Scientist: The target is an archaeal DNA-directed RNA polymerase II subunit RPB9-like zinc ribbon domain-containing protein.

Target sequence: MVTADLRYCPECGGVMVYDRNSKLYTCSSCGISMNMQQIIEYQEKLRSEKERVEREKRKKEEYLEWWLSSKK

Starting nanobody, numbered sequentially along the chain: QVQLQESGGGLVQAGDSLRLSCAASGRTDSIKAMGWFRQAPGKEREFVAASSLFNLYVDSVKGRFTISRNNAKNTVYLQMNSLKPEDTAVYYCVASLRYSLVRYGYDDDVPYWGQGTQVTVSS

Folding the sequences together gives this model.
Amino acid sequence: MVTADLRYCPECGGVMVYDRNSKLYTCSSCGISMNMQQIIEYQEKLRSEKERVEREKRKKEEYLEWWLSSKK
Amino acid sequence: QVQLQESGGGLVQAGDSLRLSCAASGRTDSIKAMGWFRQAPGKEREFVAASSLFNLYVDSVKGRFTISRNNAKNTVYLQMNSLKPEDTAVYYCVASLRYSLVRYGYDDDVPYWGQGTQVTVSS
């Protein structure tokens, strides 16, 4: 089970304010509104994207280190 | 490189509608999100709407503005209904190679910005 953190905006990290009437979370910093399902799906996508970007950066750094070491 | 061309701004009266368009060119196949920011005189630039995983809106425009996207034309639209004087601003088109338009800082990529189009709503 993936547990979403509904306290924080998946876009900017600002504090979310919940309105029971509309059932929407609104970011106090950037003003974006989302329902619970949107926050969950957005957090999952952003986390996957971050992990992929970090993995690709590491591969590039490891290749550069290998290249520099092999010239010695 | 992504280049953005906005159109559709103008002068209208309160209660009127306008439709903004923004066409992207260049590396458009890498665009994951497009959207709109606005800047009123004397204020900071603020988020308005985004077409990404979902259509997202700032709370003050929900129910009045509708974002839509035509991927075949690499174009995003902002339908603005029931306009109010407080909607007066320069509206900027924004495009990103990431799903987030607001959250910048995971990498060195910056979003691409258009030149802006003026929307003026008189009372």
């Amino acid at each position: 089970m993936v547990t979403a953190d509904l306290r924080y905006c998946p876009e900017c990290g600002g504090v979310m304010v919940y309105d029971r009437n509309s059932k929407l979370y609104t970011c106090s910093s950037c003003g974006i509104s989302m329902n619970m399902q949107q926050i969950i799906e957005y957090q999952e996508k952003l986390r996957s994207e971050k992990e992929r970007v970090e993995r690709e950066k590491r591969k590039k750094e490891e290749y550069l280190e290998w290249w520099l070491s092999s010239k010695k | 490189q992504v280049q953005l061309q906005e159109s559709g701004g103008g002068l209208v009266q309160a209660g009127d509608s306008l439709r903004l368009s923004c066409a992207a060119s260049g590396r458009t196949d890498s665009i994951k999100a497009m959207g709109w920011f606005r800047q009123a005189p004397g204020k900071e630039r603020e988020f308005v709407a985004a077409s990404s995983l979902f259509n997202l809106y700032v709370d003050s425009v929900k129910g009045r503005f509708t974002i839509s996207r035509n991927n075949a034309k690499n174009t995003v639209y902002l339908q603005m209904n029931s306009l109010k004087p407080e909607d007066t601003a320069v509206y900027y088109c924004v495009a990103s190679l990431r799903y987030s338009l607001v959250r910048y800082g995971y990498d060195d990529d910056v979003p691409y910005w258009g030149q802006g189009t003026q929307v003026t709503v008189s009372s």

Colleague: The structures are computer predictions, and every outcome comes from comparing their interfaces, not from measurement.

Scientist: What does S100K, in the binder's CDR3, do?

Colleague: It ranks better and becomes the reference. Ser100 hydrogen bonds to target Glu11, whereas the longer lysine rests against target Leu46 on a helix. Binder Arg98 also picks up target Val53. The added contacts probably outweigh the lost bond.

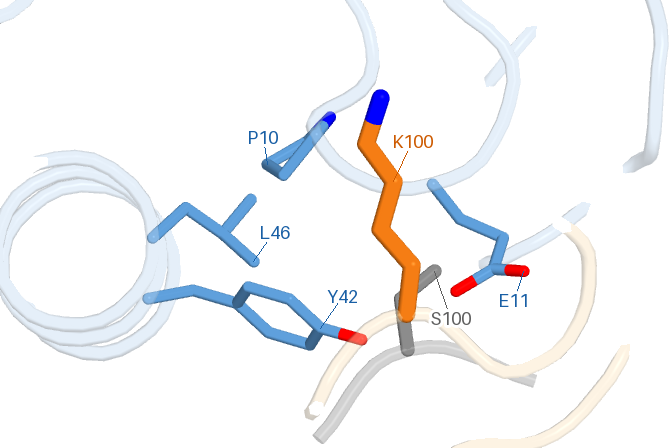
S100K is shown with target Pro10, Glu11, Tyr42 and Leu46, with the old side chain gray, the new one orange and target residues blue. The close-ups each come from a single predicted structure, whose polar contacts are dashed; the text goes by what most predictions agree on, which may be fewer bonds.

Scientist: What about V58F and D59E in CDR2, with P111A in CDR3?

Colleague: Predicted affinity falls. In the reference, Val58 lies against target Gly31, Asp59 contacts target Thr26 and hydrogen bonds to Gly31 and Ser33, and Pro111 makes no lasting contact. The candidate cannot be placed reliably, so its contacts don't reveal which swap is responsible.

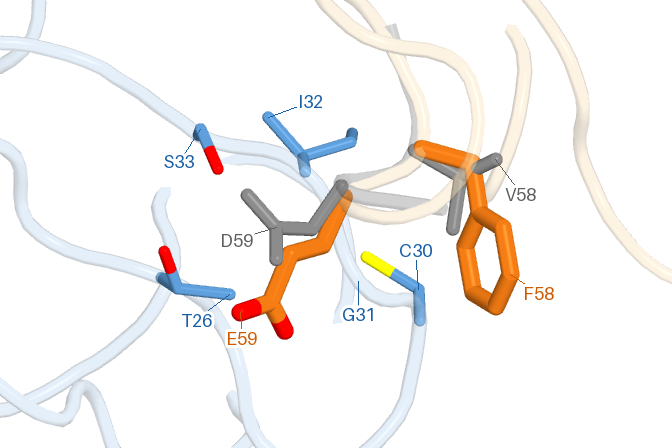
D59E and V58F appear beside target Thr26, Gly31 and Ser33.

Scientist: And Y99D, K100H and L101Y together in CDR3?

Colleague: That candidate ranks far worse, with no dependable binding geometry. In the reference, Tyr99 lies along target Lys45 and Glu49 and makes backbone hydrogen bonds with Tyr42 and Glu49. Binder Lys100 meets target Leu46, and the Leu101 backbone bonds to target Glu11. Aspartate near Glu49 may be repelled, but the swaps can't be separated.

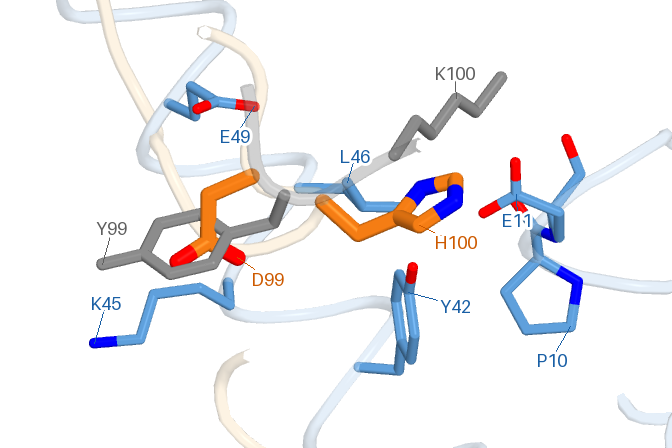
K100H and Y99D are overlaid on the reference pose near target Glu11, Lys45, Leu46 and Glu49.

Scientist: How does V58F fare alone?

Colleague: It underperforms in silico, and its placement is uncertain. Valine sits against target Gly31, essentially bare backbone, where an aromatic ring may not fit. This swap could therefore account for the earlier loss alongside D59E and P111A.

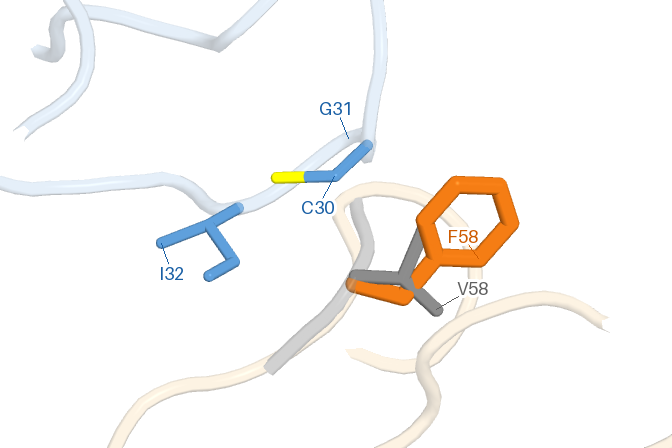
V58F is drawn with target Cys30, Gly31 and Ile32.

Scientist: What happens with S52G and D59L in CDR2, plus R98Q in CDR3?

Colleague: The set is computed to be unfavorable. Leucine at 59 touches target Ser33 but lacks aspartate's hydrogen bonds to Gly31 and Ser33. Glycine gives up Ser52's faint contact with target Tyr42. Glutamine removes a positive charge near target Arg52, yet loses Arg98's contacts with target Glu49 and Val53. Despite gains elsewhere, such as binder Leu53 reaching target Leu46, the losses seem to dominate.

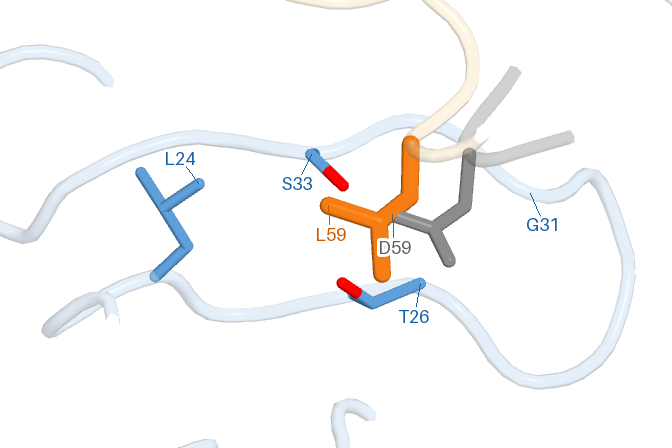
D59L is shown among target Leu24, Thr26, Gly31 and Ser33.

Scientist: Suppose D59N is combined with Y99K and Y104N in CDR3?

Colleague: Predicted affinity is much lower. The swaps remove the charge at 59, beside target Ser33, and two aromatic rings: Tyr99 against the target helix and Tyr104 against target Cys12. No trustworthy arrangement emerges, so the cause stays open.

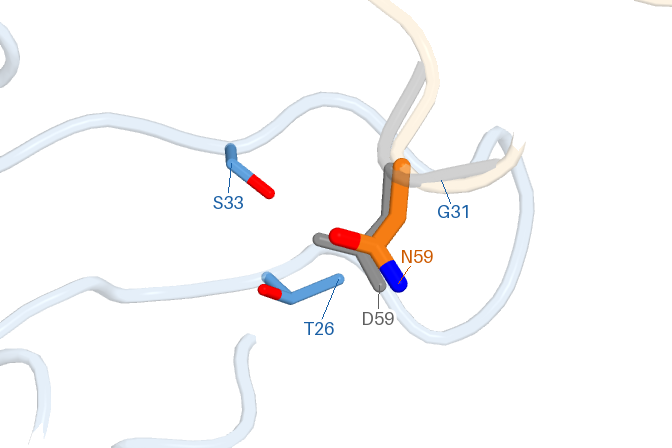
D59N is overlaid on the reference pose with target Thr26, Gly31 and Ser33.

Scientist: What about L101F?

Colleague: It ranks about the same, so the reference keeps leucine. The backbone hydrogen bond to target Glu11 survives, the ring leans on that glutamate, and binder Val102 reaches target Cys12. Other contacts disappear, including the bond from binder Tyr99 to target Glu49, so gains and losses may cancel.

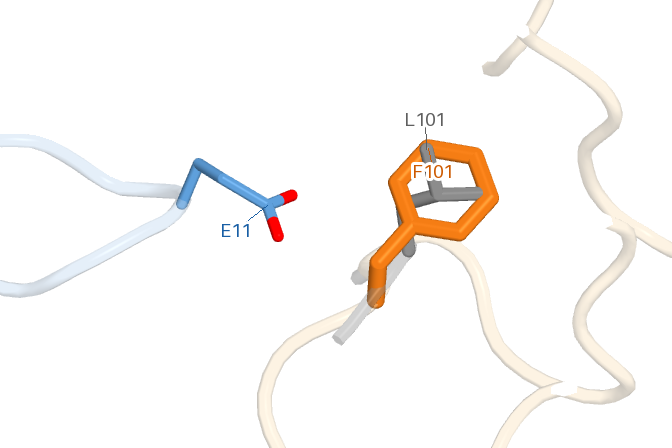
L101F appears next to target Glu11.

Scientist: And Y57P in CDR2?

Colleague: It ranks worse. Binder Tyr57 pairs backbone to backbone with Ser33 on a target strand. Proline lacks an amide hydrogen and restricts the chain's shape, so it may disturb that pairing, though the modelled complex is too uncertain to confirm this.

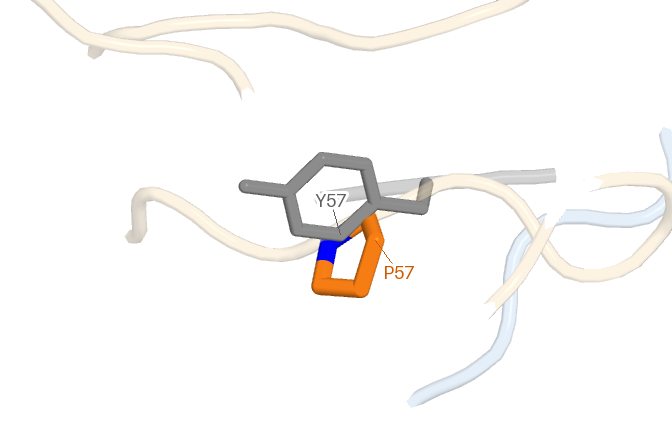
Y57P is overlaid on the reference pose, with no target residue near enough to draw.

Scientist: How do R98S, L101R and Y104R do?

Colleague: Predicted affinity falls sharply. The binder loses the arginine that meets target Glu49 and Val53, and gains arginines at positions facing target Glu11 and Cys12. A nearby glutamate apparently doesn't guarantee that positive charge helps, but without a reliable structure no single swap can be blamed.

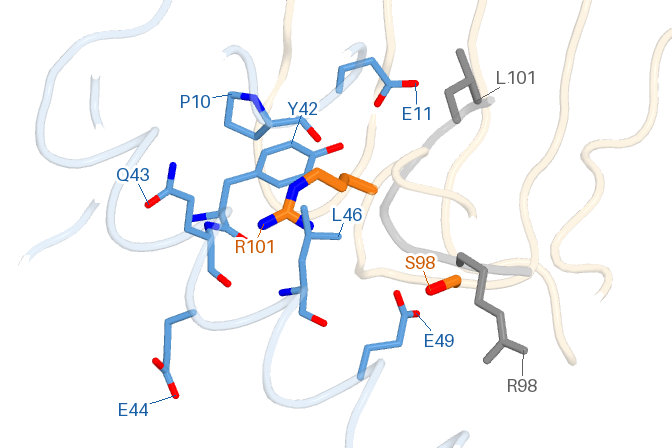
L101R and R98S are overlaid on the reference pose near target Glu11, Tyr42, Leu46 and Glu49.

Scientist: What does Y99F do?

Colleague: It is computed to be unfavorable, and the binder's position becomes uncertain. Only the hydroxyl is removed, which may suit the charged surroundings of target Lys45 and Glu49. Tyr99's hydrogen bonds involve backbone, however, so the contacts offer no clear explanation.

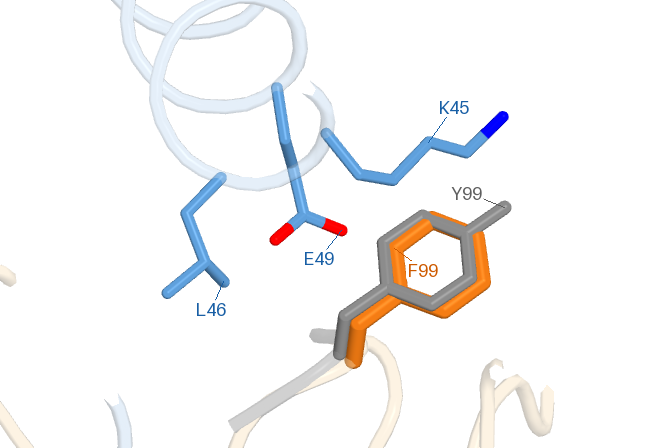
Y99F is drawn with target Lys45, Leu46 and Glu49.

Scientist: What about F54I in CDR2, together with D59E and P111A?

Colleague: Predicted affinity rises greatly, and all three join S100K in the new reference. Ile54 keeps phenylalanine's contacts with target Gln38 and Glu41 and adds Tyr42. Glu59 retains target Thr26 and the backbone bond to Gly31, but rests against Ser33 instead of bonding to it. Position 111 still has no lasting contact.

Nearby, binder Leu53 trades target Glu41 for Leu46 and a backbone bond with Lys45. Framework Lys62 reaches target Leu24, while binder Arg98 lets go of target Glu49 and Val53. The smaller isoleucine may let CDR2 settle more closely on the helix, but no candidate isolates its share.

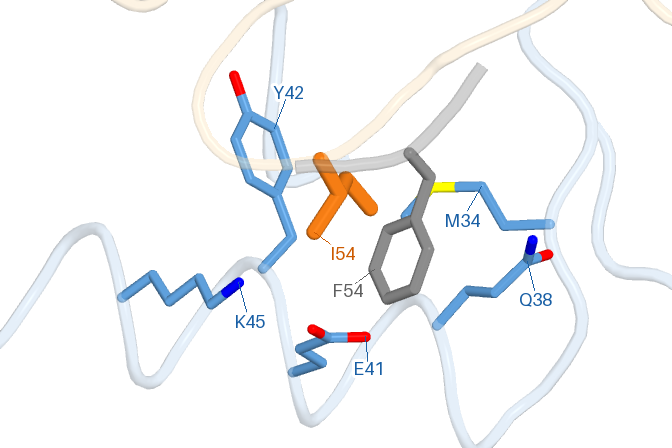
F54I is shown with target Met34, Gln38, Glu41, Tyr42 and Lys45.

Scientist: And L56G in CDR2?

Colleague: It underperforms badly in silico. Leu56 bridges target Ile32 and Met34 on the strand and Tyr42 on the helix, whereas glycine only grazes Ile32. Binder Ile54 picks up Met34, and Lys62 loses target Leu24. Leaving that hydrophobic patch largely uncovered is the likely cost.

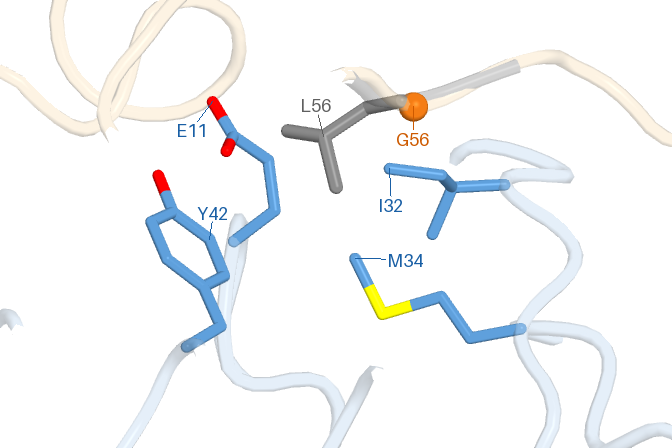
L56G appears with target Ile32, Met34 and Tyr42.

Scientist: How about S52A, L56H and Y57A?

Colleague: The candidate ranks far worse and has no credible placement. It puts polar histidine where leucine covers the hydrophobic patch, and trims both Ser52, near target Tyr42, and the strand-pairing Tyr57. Histidine is a plausible culprit given L56G, though the alanines could contribute.

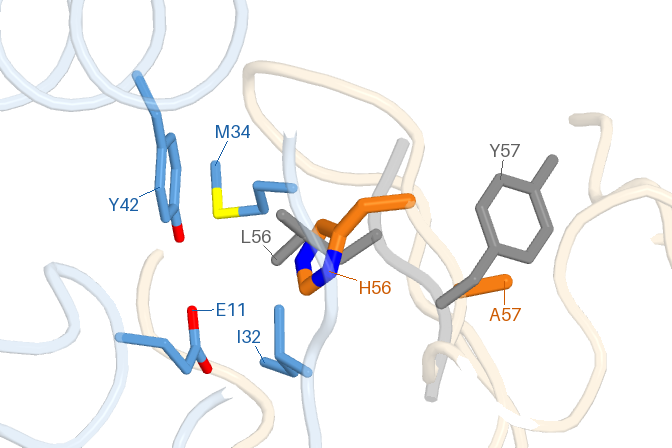
L56H and Y57A are overlaid on the reference pose near target Ile32, Met34 and Tyr42.

Scientist: What does Y57W do alone?

Colleague: Predicted affinity is lower. Tryptophan keeps the backbone pairing with target Ser33, but binder Lys62 loses its own hydrogen bond to that residue's backbone. The larger ring may unsettle its neighbors, so a side chain can matter even where the contact runs through backbone.

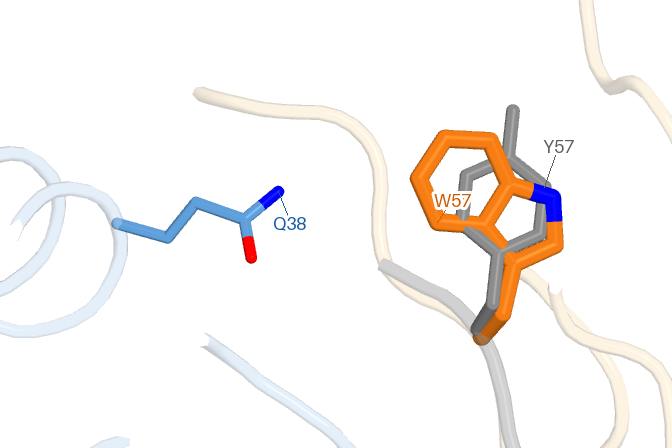
Y57W is drawn with target Gln38.

Scientist: And I54W?

Colleague: That is computed to be highly unfavorable. Isoleucine fits against target Gln38, Glu41 and Tyr42, and tryptophan is probably too bulky there. This remains an inference, since the candidate can't be positioned with confidence.

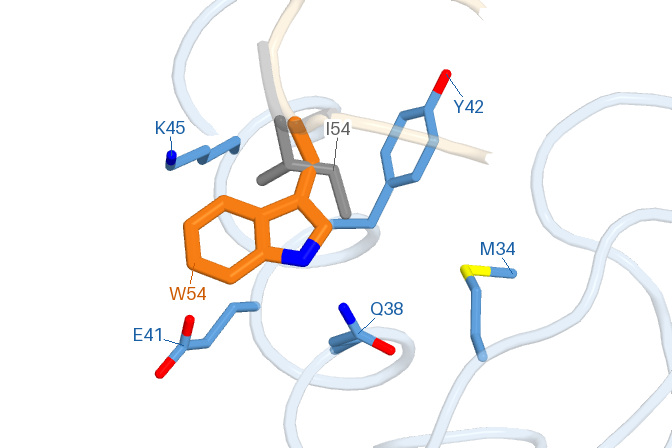
I54W is shown beside target Gln38, Glu41 and Tyr42.

Scientist: Suppose S52D, I54K and Y57W come together?

Colleague: Predicted affinity falls steeply, and the geometry is unresolved. Y57W already costs something alone. The other swaps bring charges close to target Tyr42, where burying them could add a penalty, even with target Glu41 near the lysine.

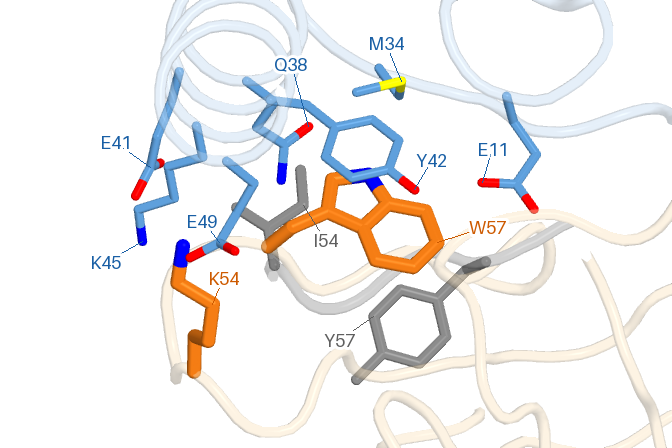
I54K and Y57W are overlaid on the reference pose near target Met34, Gln38, Glu41 and Tyr42.

Scientist: What about I54Q, with L101N and R103N in CDR3?

Colleague: It ranks far worse. Gln54 contacts target Met34, Gln38 and Tyr42 and bonds to the Gln38 backbone. Asn101 bonds to the backbone of target Pro10 and Glu11 and touches Leu46, while position 103 loses its slight contact with Glu11. Binder Lys100, Val102 and Lys62 separate from target Leu46, Glu11 and Leu24, respectively. The new hydrogen bonds may not repay the lost packing and the cost of stripping water from polar groups.

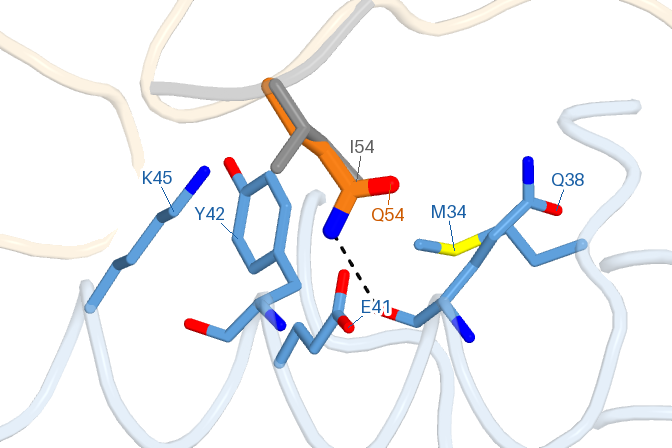
I54Q appears with target Met34, Gln38, Glu41 and Tyr42.

Scientist: Which design is best overall?

Colleague: The one carrying F54I, D59E, S100K and P111A. It ranks far better than the start, and its interface is predicted with moderate confidence.

Final sequence: QVQLQESGGGLVQAGDSLRLSCAASGRTDSIKAMGWFRQAPGKEREFVAASSLINLYVESVKGRFTISRNNAKNTVYLQMNSLKPEDTAVYYCVASLRYKLVRYGYDDDVAYWGQGTQVTVSS

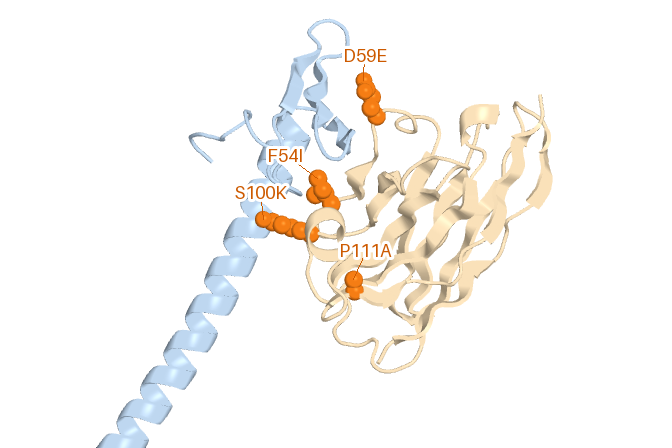
The final complex is shown with the target pale blue, the binder pale orange and the side chains that differ from the start as orange spheres.

Scientist: So what does this target want from a binder?

Colleague: The predictions favor a CDR2 that spans the target's strand and helix with medium-sized aliphatic side chains. Binder Leu56 covers target Ile32, Met34 and Tyr42, Leu53 and Ile54 lie along the helix, and compact Val58 meets target Gly31. Binder Tyr57 and an acidic residue at 59 supply backbone bonds to the strand, supported by framework Phe47 and Lys62.

In CDR3, they favor tyrosine at 99 beside target Glu49, lysine at 100 reaching target Leu46 and Glu11, and backbone bonds from 101 and 102 to Glu11.

They disfavor tryptophan at 54 or 57, proline at 57, phenylalanine at 58 or 99, and removing the side chain at 56. Polar residues at 54 or 56 and charges at 99 also look risky, although that evidence comes only from combined swaps.